A tyrosine on a strand of gluconokinase from Pseudomonadota marked the site examined here, a largely nonpolar surface that also took in neighboring loops and helices. The binder was a helical miniprotein of 69 residues. All structures and outcomes described below were computed, with each model judged at its binding interface, and none was measured.

Target sequence: MSGALVVMGVSGCGKSTLAKAIAVALGWHFIEGDDCHPASNIAKMRAGIPLCDSDRWPFLNSVAATLRRYVDVGAVASCSALRLSYRDRIRAECCQVRFVLPVVSPDCLKARMASREGHFMPVSLLESQIASLELPTATEQAIYVDGAASTAEQVRQALSALGPNARAKSGTSSLPHRSAGSGAV

Starting binder sequence: MSIREKYEELLKFLEENEEFFKKDPNAYIFYRFAKKQFEKIIKNDELMEYMLKYGLALVEYKKYEEAKQ

Backbone model:
């Protein structure tokens, strides 16, 4: 039995803000996924060098291990997790994890990117991130929230999808169980 | 089949299946998002590719839920 959520999605969809707010509402531990990068990844990102998949595996392993460490008290991580293989790696370590995807229109993403201080994202970069995005499969039972709604409404939508036992309360970690095991085949 | 033809088929699918998606309030969030965007950008080929993934994901959701019966 574990309580674990990952807020996934492309840059600009509000992952960290939503993940923090869900964690507060549930009384769960918040994990900033970007803090799980090894120093070599951080150096590459600061130099403008794209990460390859071999750079991502240690990072994904660290996110997954941190989720597993806190699963008995509940955890919410922010992590793009754009590809199914990345989500499968996290599930292999923390089989009860569910992914939350804020759905956001291209226009809203463009507006958010254009208005961020010190951060300007060209349309071609946004297109590349969307091209890389593998939406959750039907069997993943992902949770969708309206990324254009207020953070409070997105939290309400996420908690409603989790059901009554997922709401923050007396410190019990009795979340609804997923039916499948680890899926490590 | 052209991208426009696939897009128009998916828009018709969305229009015909609203009652199915209403049964799951969470999936309905994704459905409403997709339908609104499909209607908005039907005349913009570049944006159609963004939205094909979302429409196809909803088709797969419906197939999966029906197979569980």
């Amino acid at each position: 039995m574990s309580g674990a959520l990952v807020v996934m999605g492309v840059s600009g969809c509000g992952k960290s803000t939503l993940a923090k707010a869900i964690a507060v509402a549930l009384g769960w531990h918040f994990i900033e996924g970007d803090d799980c990068h090894p120093a070599s990844n951080i150096a590459k990102m600061r130099a403008g060098i794209p990460l390859c998949d071999s750079d991502r595996w240690p990072f994904l392993n660290s996110v997954a291990a941190t989720l597993r460490r806190y699963v008995d008290v509940g955890a919410v991580a922010s992590c793009s997790a754009l590809r199914l293989s990345y989500r499968d790696r996290i599930r292999a370590e923390c089989c009860q994890v569910r992914f939350v995807l804020p759905v956001v229109s291209p226009d809203c993403l463009k507006a958010r990117m254009a208005s961020r201080e010190g951060h300007f994202m060209p349309v071609s970069l946004l297109e590349s991130q969307i091209a890389s995005l593998e939406l959750p499969t039907a069997t993943e039972q992902a949770i969708y929230v309206d990324g254009a709604a207020s953070t409070a409404e997105q939290v309400r939508q996420a908690l409603s999808a989790l059901g009554p036992n997922a709401r923050a309360k007396s410190g019990t970690s009795s979340l609804p169980h997923r039916s499948a095991g680890s899926g490590a085949v | 089949m052209s991208i426009r033809e696939k897009y128009e088929e998916l828009l018709k699918f969305l229009e015909e299946n609203e009652e199915f998606f209403k049964k799951d309030p969470n999936a309905y969030i994704f459905y409403r998002f997709a339908k609104k965007q499909f209607e908005k950008i039907i005349k913009n080929d570049e944006l159609m590719e963004y939205m094909l993934k979302y429409g196809l994901a909803l088709v797969e959701y419906k197939k999966y839920e029906e197979a569980k019966q």

In the starting model, the binder's second helix lay across the target's strands, with Asn26, Ile29, Phe30 and Phe33 facing the region of target Val103 and Tyr144. Its third helix followed the target surface from Ile130 to Thr139. Each mutant was compared with the parent sequence, meaning the best design up to that point.

## Mutant 1: position 57

With methionine in place of Ala57, predicted affinity was lower. In the binder's third helix, the alanine had rested against target Leu135, whereas the methionine reached Tyr144 instead. The longer side chain may have fitted poorly in a space suited to a methyl group, and the edit was dropped.

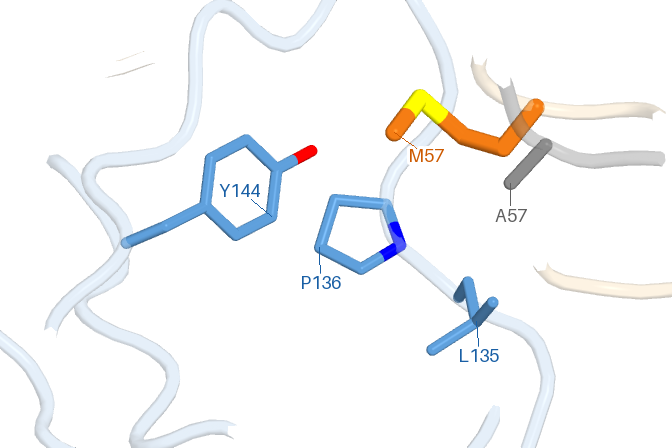
Methionine (new, orange) in place of binder Ala57 (old, gray), with target Leu135, Pro136 and Tyr144 in blue. In every panel, a dashed line is a polar contact in that particular model; a bond that most other predictions lack is treated as absent in the text.

## Mutant 2: position 26

Aspartate in place of Asn26 was expected to reduce affinity sharply. This second-helix asparagine had hydrogen-bonded to the backbone of target Tyr144 and lain against Ile143 and Ala161, but the mutant could not be placed reliably on the target. Aspartate has nearly the same shape, yet it is charged and lacks the amide's hydrogen-bond donor. Either difference could have made it a poor partner for the strand backbone.

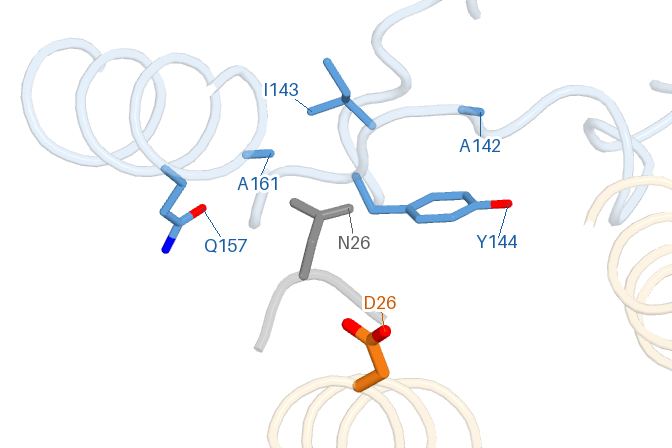
Aspartate in place of binder Asn26, overlaid on the parent's pose, near target Ile143, Tyr144 and Ala161.

## Mutant 3: positions 30 and 50

Asparagine in place of Phe30, together with phenylalanine in place of Tyr50, was computed to be strongly unfavorable. Phe30, in the second helix, had touched target Val103 and Tyr144, while Tyr50, in the third, had touched Pro106 and Ile130. No dependable binding mode remained. A polar amide on the nonpolar strand surface was a plausible cause, although the effects of the two edits could not be separated.

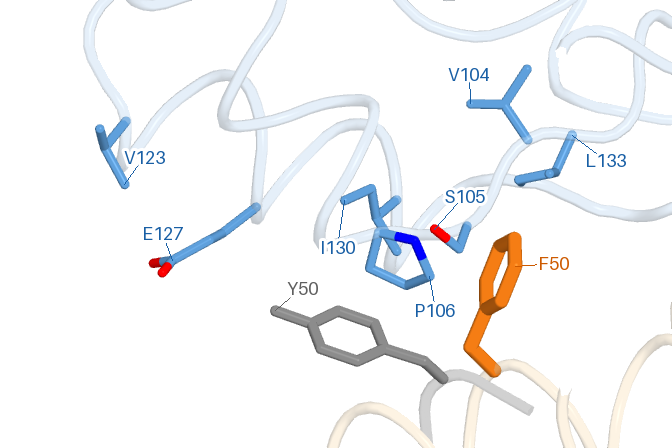
Phenylalanine in place of binder Tyr50, with target residues including Val104, Pro106, Ile130 and Leu133.

## Mutant 4: position 64

Serine in place of Tyr64 lowered predicted affinity. The tyrosine, late in the third helix, had covered target Ala138 and Thr139, which the much shorter serine only grazed. Binder Tyr54 gained a contact with target Val103, but this apparently did not make up for the missing ring. The parent sequence was kept.

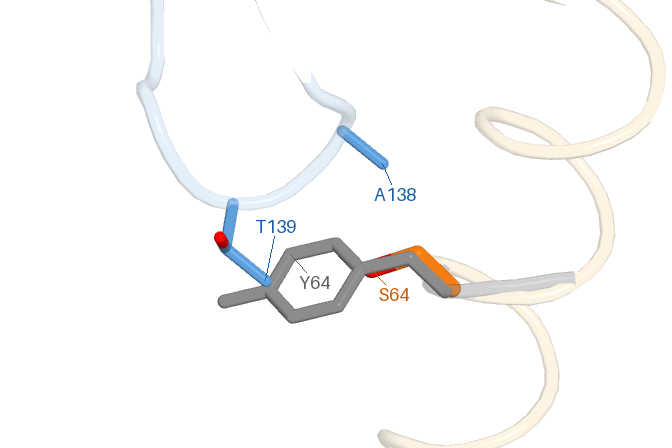
Serine in place of binder Tyr64, beside target Ala138 and Thr139.

## Mutant 5: position 46

For alanine in place of Glu46, predicted affinity was much higher. The glutamate, in the loop between the second and third helices, had made no persistent contact with the target, and the alanine merely brushed Ile130. The gains appeared nearby, where binder Tyr50 met target Leu109 and Leu133, and binder Met51 met Pro106. Removing a charged side chain may have let this segment settle more closely against the nonpolar surface. This mutant became the parent sequence.

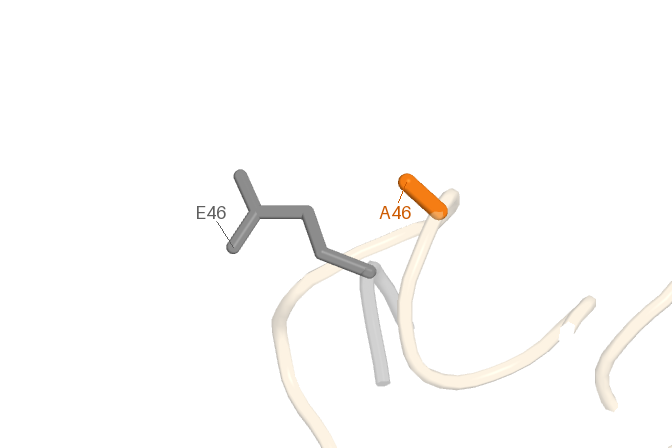
Alanine in place of binder Glu46, with the earlier binder overlaid on the new pose and no target residue near enough to be shown.

## Mutant 6: position 30

Proline in place of Phe30 was computed to be highly unfavorable. In the parent sequence the phenylalanine lay against target Tyr144, whereas the mutant's position on the target was uncertain. Proline lacks the backbone NH needed for regular helical hydrogen bonding, so it probably distorted the helix that presented binder Asn26, Ile29 and Phe33.

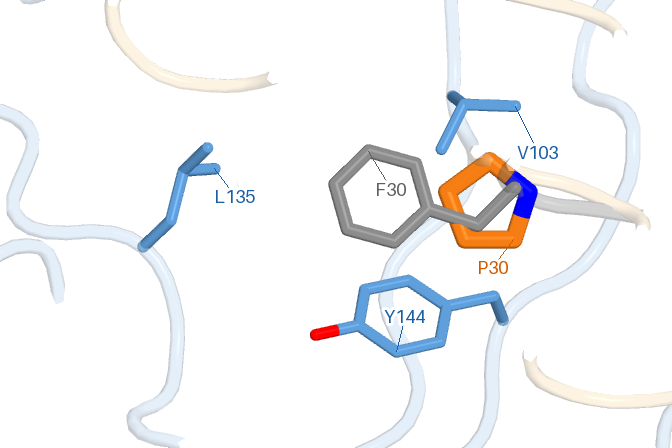
Proline in place of binder Phe30, near target Val103, Leu135 and Tyr144.

## Mutant 7: positions 47 and 54

Predicted affinity fell steeply with tryptophan in place of Leu47 and lysine in place of Tyr54. The loop leucine had contacted target Pro106, and the third-helix tyrosine had contacted Val103 and Leu135. The mutant yielded no trustworthy model of the complex. The bulky tryptophan could have crowded the loop, or the lysine could have brought a charge into a nonpolar patch, but neither edit was tested alone.

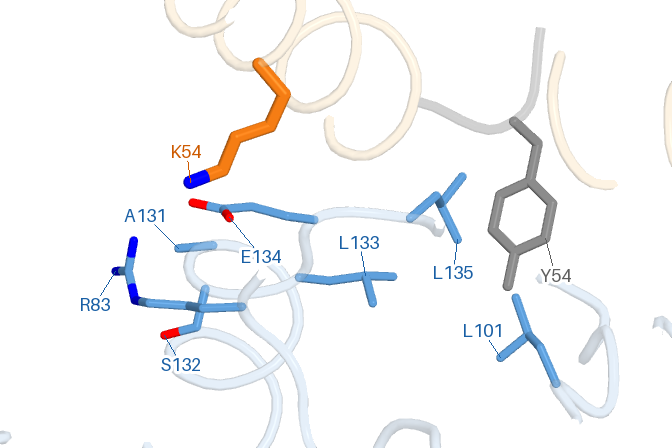
Lysine in place of binder Tyr54, overlaid on the parent's pose, with target residues including Leu101, Leu133, Glu134 and Leu135.

## Mutant 8: positions 53 and 64

Glutamate in place of Lys53, combined with phenylalanine in place of Tyr64, was expected to reduce affinity greatly. Lys53 had hydrogen-bonded to the backbone of target Ile130, Ala131 and Leu133 while lying along Leu135. The glutamate kept only a faint contact with Leu135. Binder Tyr50 also lost its hydrogen bond to the backbone of target Val104 and its contacts with Leu109 and Leu133.

Phe64 still covered target Ala138 and Thr139, so the charge reversal was the likelier cause, though it was not isolated. Backbone carbonyls exposed at the end of a helix suit a lysine ammonium group and tend to repel a carboxylate.

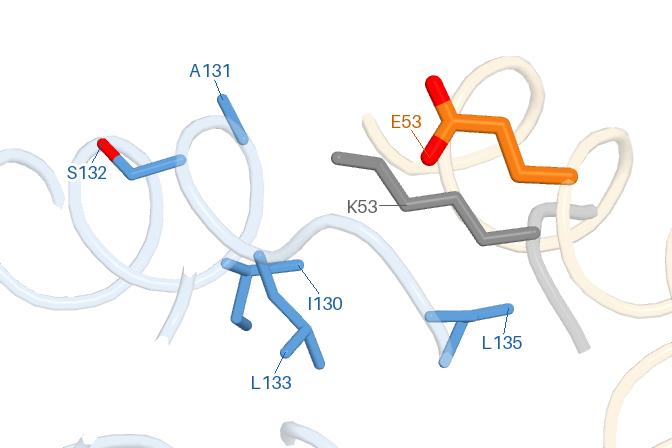
Glutamate in place of binder Lys53, beside target Ile130, Ala131, Leu133 and Leu135.

## Mutant 9: positions 30 and 50

With leucine in place of Phe30 and serine in place of Tyr50, predicted affinity was higher. Leucine preserved the contact with target Tyr144. Serine retained Ile130 but gave up the tyrosine's contacts with Leu109 and Leu133 and its hydrogen bond to the Val104 backbone. Binder Tyr54 also lost target Val103, and binder Ala57 lost Leu135.

In exchange, binder Asn26 gained a hydrogen bond to the backbone of target Ala142, Ile29 reached Tyr144, and Asn44 hydrogen-bonded to Glu127. The smaller side chains may have allowed the binder to seat itself better along the strand. Neither edit could be credited individually, and both were carried into the new parent sequence.

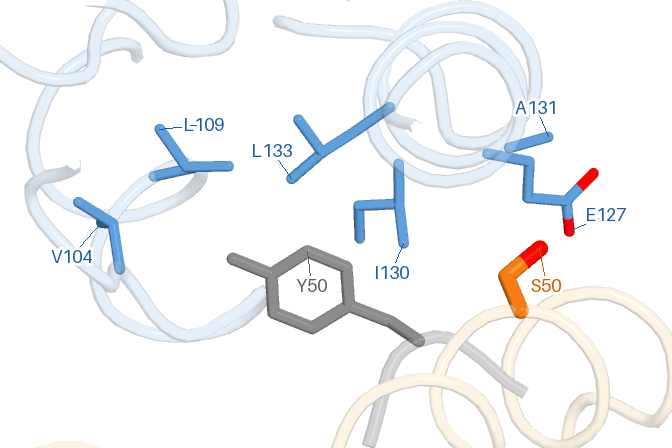
Serine in place of binder Tyr50, with target residues including Val104, Leu109, Ile130 and Leu133.

## Mutant 10: position 63

Glutamate in place of Lys63 gave a much lower predicted affinity. Neither side chain made lasting contact with the target from this third-helix position. Binder Glu60 moved against target Ala138, and the hydrogen bond from binder Asn44 to target Glu127 disappeared. These small shifts did not explain the size of the loss.

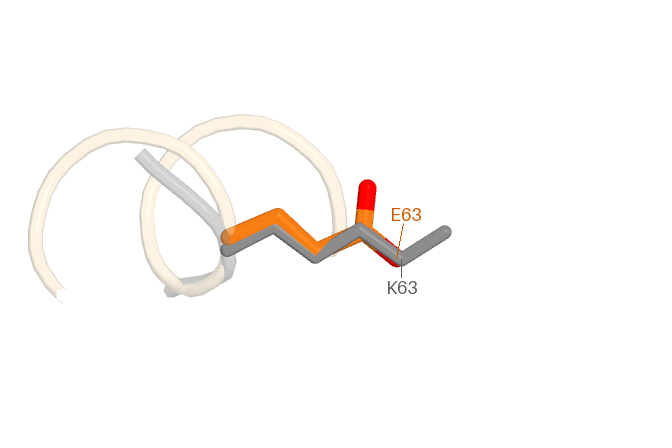
Glutamate in place of binder Lys63, with no target residue close enough to be shown.

## Mutant 11: positions 54 and 61

The pairing of aspartate in place of Tyr54 with arginine in place of Tyr61 was computed to be very unfavorable. Tyr54 had rested on target Leu135, while Tyr61 had only skimmed Ala138. The mutant could not be positioned with confidence. As in mutant 7, a charged residue had replaced the ring at position 54, which suggested a need for nonpolar character there, although a second edit clouded both comparisons.

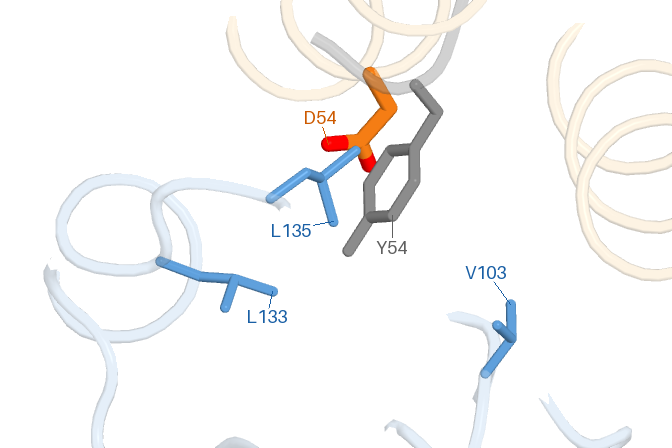
Aspartate in place of binder Tyr54, near target Val103, Leu133 and Leu135.

## Mutant 12: position 60

Lysine in place of Glu60 was expected to reduce affinity substantially. The third-helix glutamate had been in only marginal contact with target Ala138, yet the mutant had no well-defined placement. That contact offered little explanation. The acidic group may have mattered to the binder's own structure or to longer-range electrostatics.

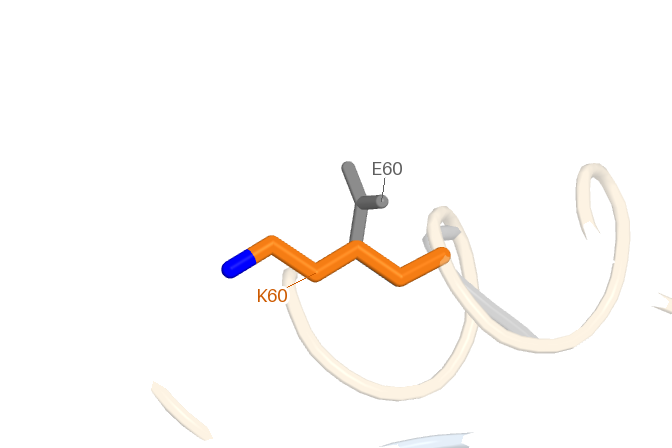
Lysine in place of binder Glu60, overlaid on the parent's pose, with no target residue in range.

## Mutant 13: position 40

Tyrosine in place of Lys40 was computed to be favorable. At this second-helix position, a salt bridge to target Asp107 gave way to a hydrogen bond with the same residue. Binder Met48 gained target Pro106 and Ser50 gained Ala131, while Leu47 left Pro106 and Asn44 lost its bond to Glu127. The more rigid tyrosine may have satisfied the aspartate while helping the adjoining loop to repack. The edit was retained in the parent sequence.

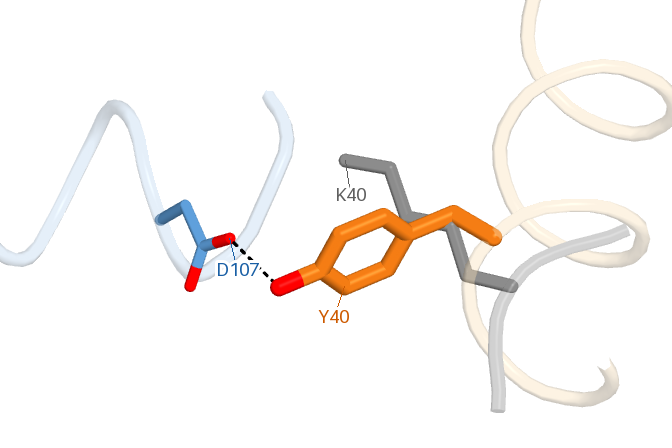
Tyrosine in place of binder Lys40, beside target Asp107.

## Mutant 14: positions 33 and 48

Predicted affinity was far lower with leucine in place of both Phe33 and Met48. The second-helix phenylalanine had spanned target Val103, Val104 and Ser105, and the loop methionine had touched Pro106, Glu127 and Ile130. No reliable arrangement of the complex emerged. Both edits preserved nonpolar character, so shape or reach probably mattered at one or both positions.

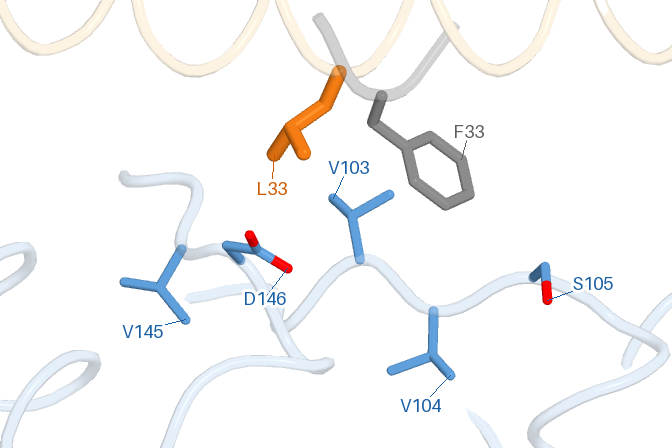
Leucine in place of binder Phe33, near target Val103, Val104, Ser105, Val145 and Asp146.

## Mutant 15: position 60

Glutamine in place of Glu60 was expected to reduce affinity markedly. Like the glutamate, it scarcely reached target Ala138. Farther away, binder Leu47 gained target Pro106 and Glu127, while Met48 lost Pro106 and Ser50 lost Ala131. The poor predictions for both glutamine and lysine suggested a role for the negative charge, although no direct contact accounted for it.

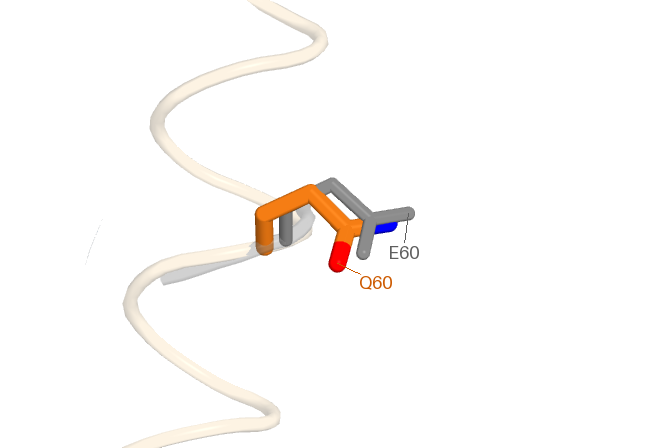
Glutamine in place of binder Glu60, with no target residue near enough to appear.

## Final design and preferences of the site

The best design was mutant 13, which carried leucine in place of Phe30, tyrosine in place of Lys40, alanine in place of Glu46 and serine in place of Tyr50. Its interface was modelled with confidence, and its predicted affinity was much higher than that of the starting binder.

Final binder sequence: MSIREKYEELLKFLEENEEFFKKDPNAYILYRFAKKQFEYIIKNDALMESMLKYGLALVEYKKYEEAKQ

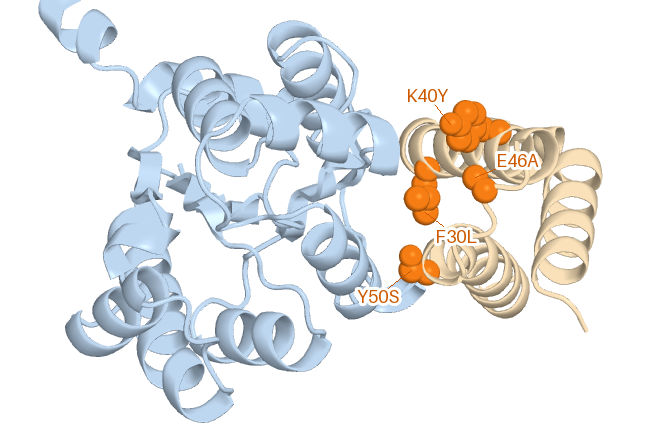
The final complex, with the target in pale blue, the binder in pale orange and the side chains that differ from the start as orange spheres.

Along the target's strands, the predictions favored a neutral amide at binder position 26 to bond with the backbone of Ala142 and Tyr144. They also favored nonpolar side chains at binder positions 29, 30 and 33, with leucine sufficient at 30 when paired with serine at 50. Near target Pro106 and Asp107, the preferred design had tyrosine at binder position 40, alanine at 46 and methionines at 48 and 51. In the third helix, the models favored a lysine at 53 for the backbone of target Ile130, Ala131 and Leu133, and a ring at 64 over Ala138 and Thr139. Tyr54 was retained against target Leu135, though the evidence for it, as for Phe33, Met48 and Lys53, came from paired edits.

The predictions disfavored aspartate at binder position 26, proline at 30, methionine at 57, serine at 64 and, less certainly, glutamate at 53 or a charge at 54. They also favored keeping binder Glu60 and Lys63, even though these residues made little or no contact with the target.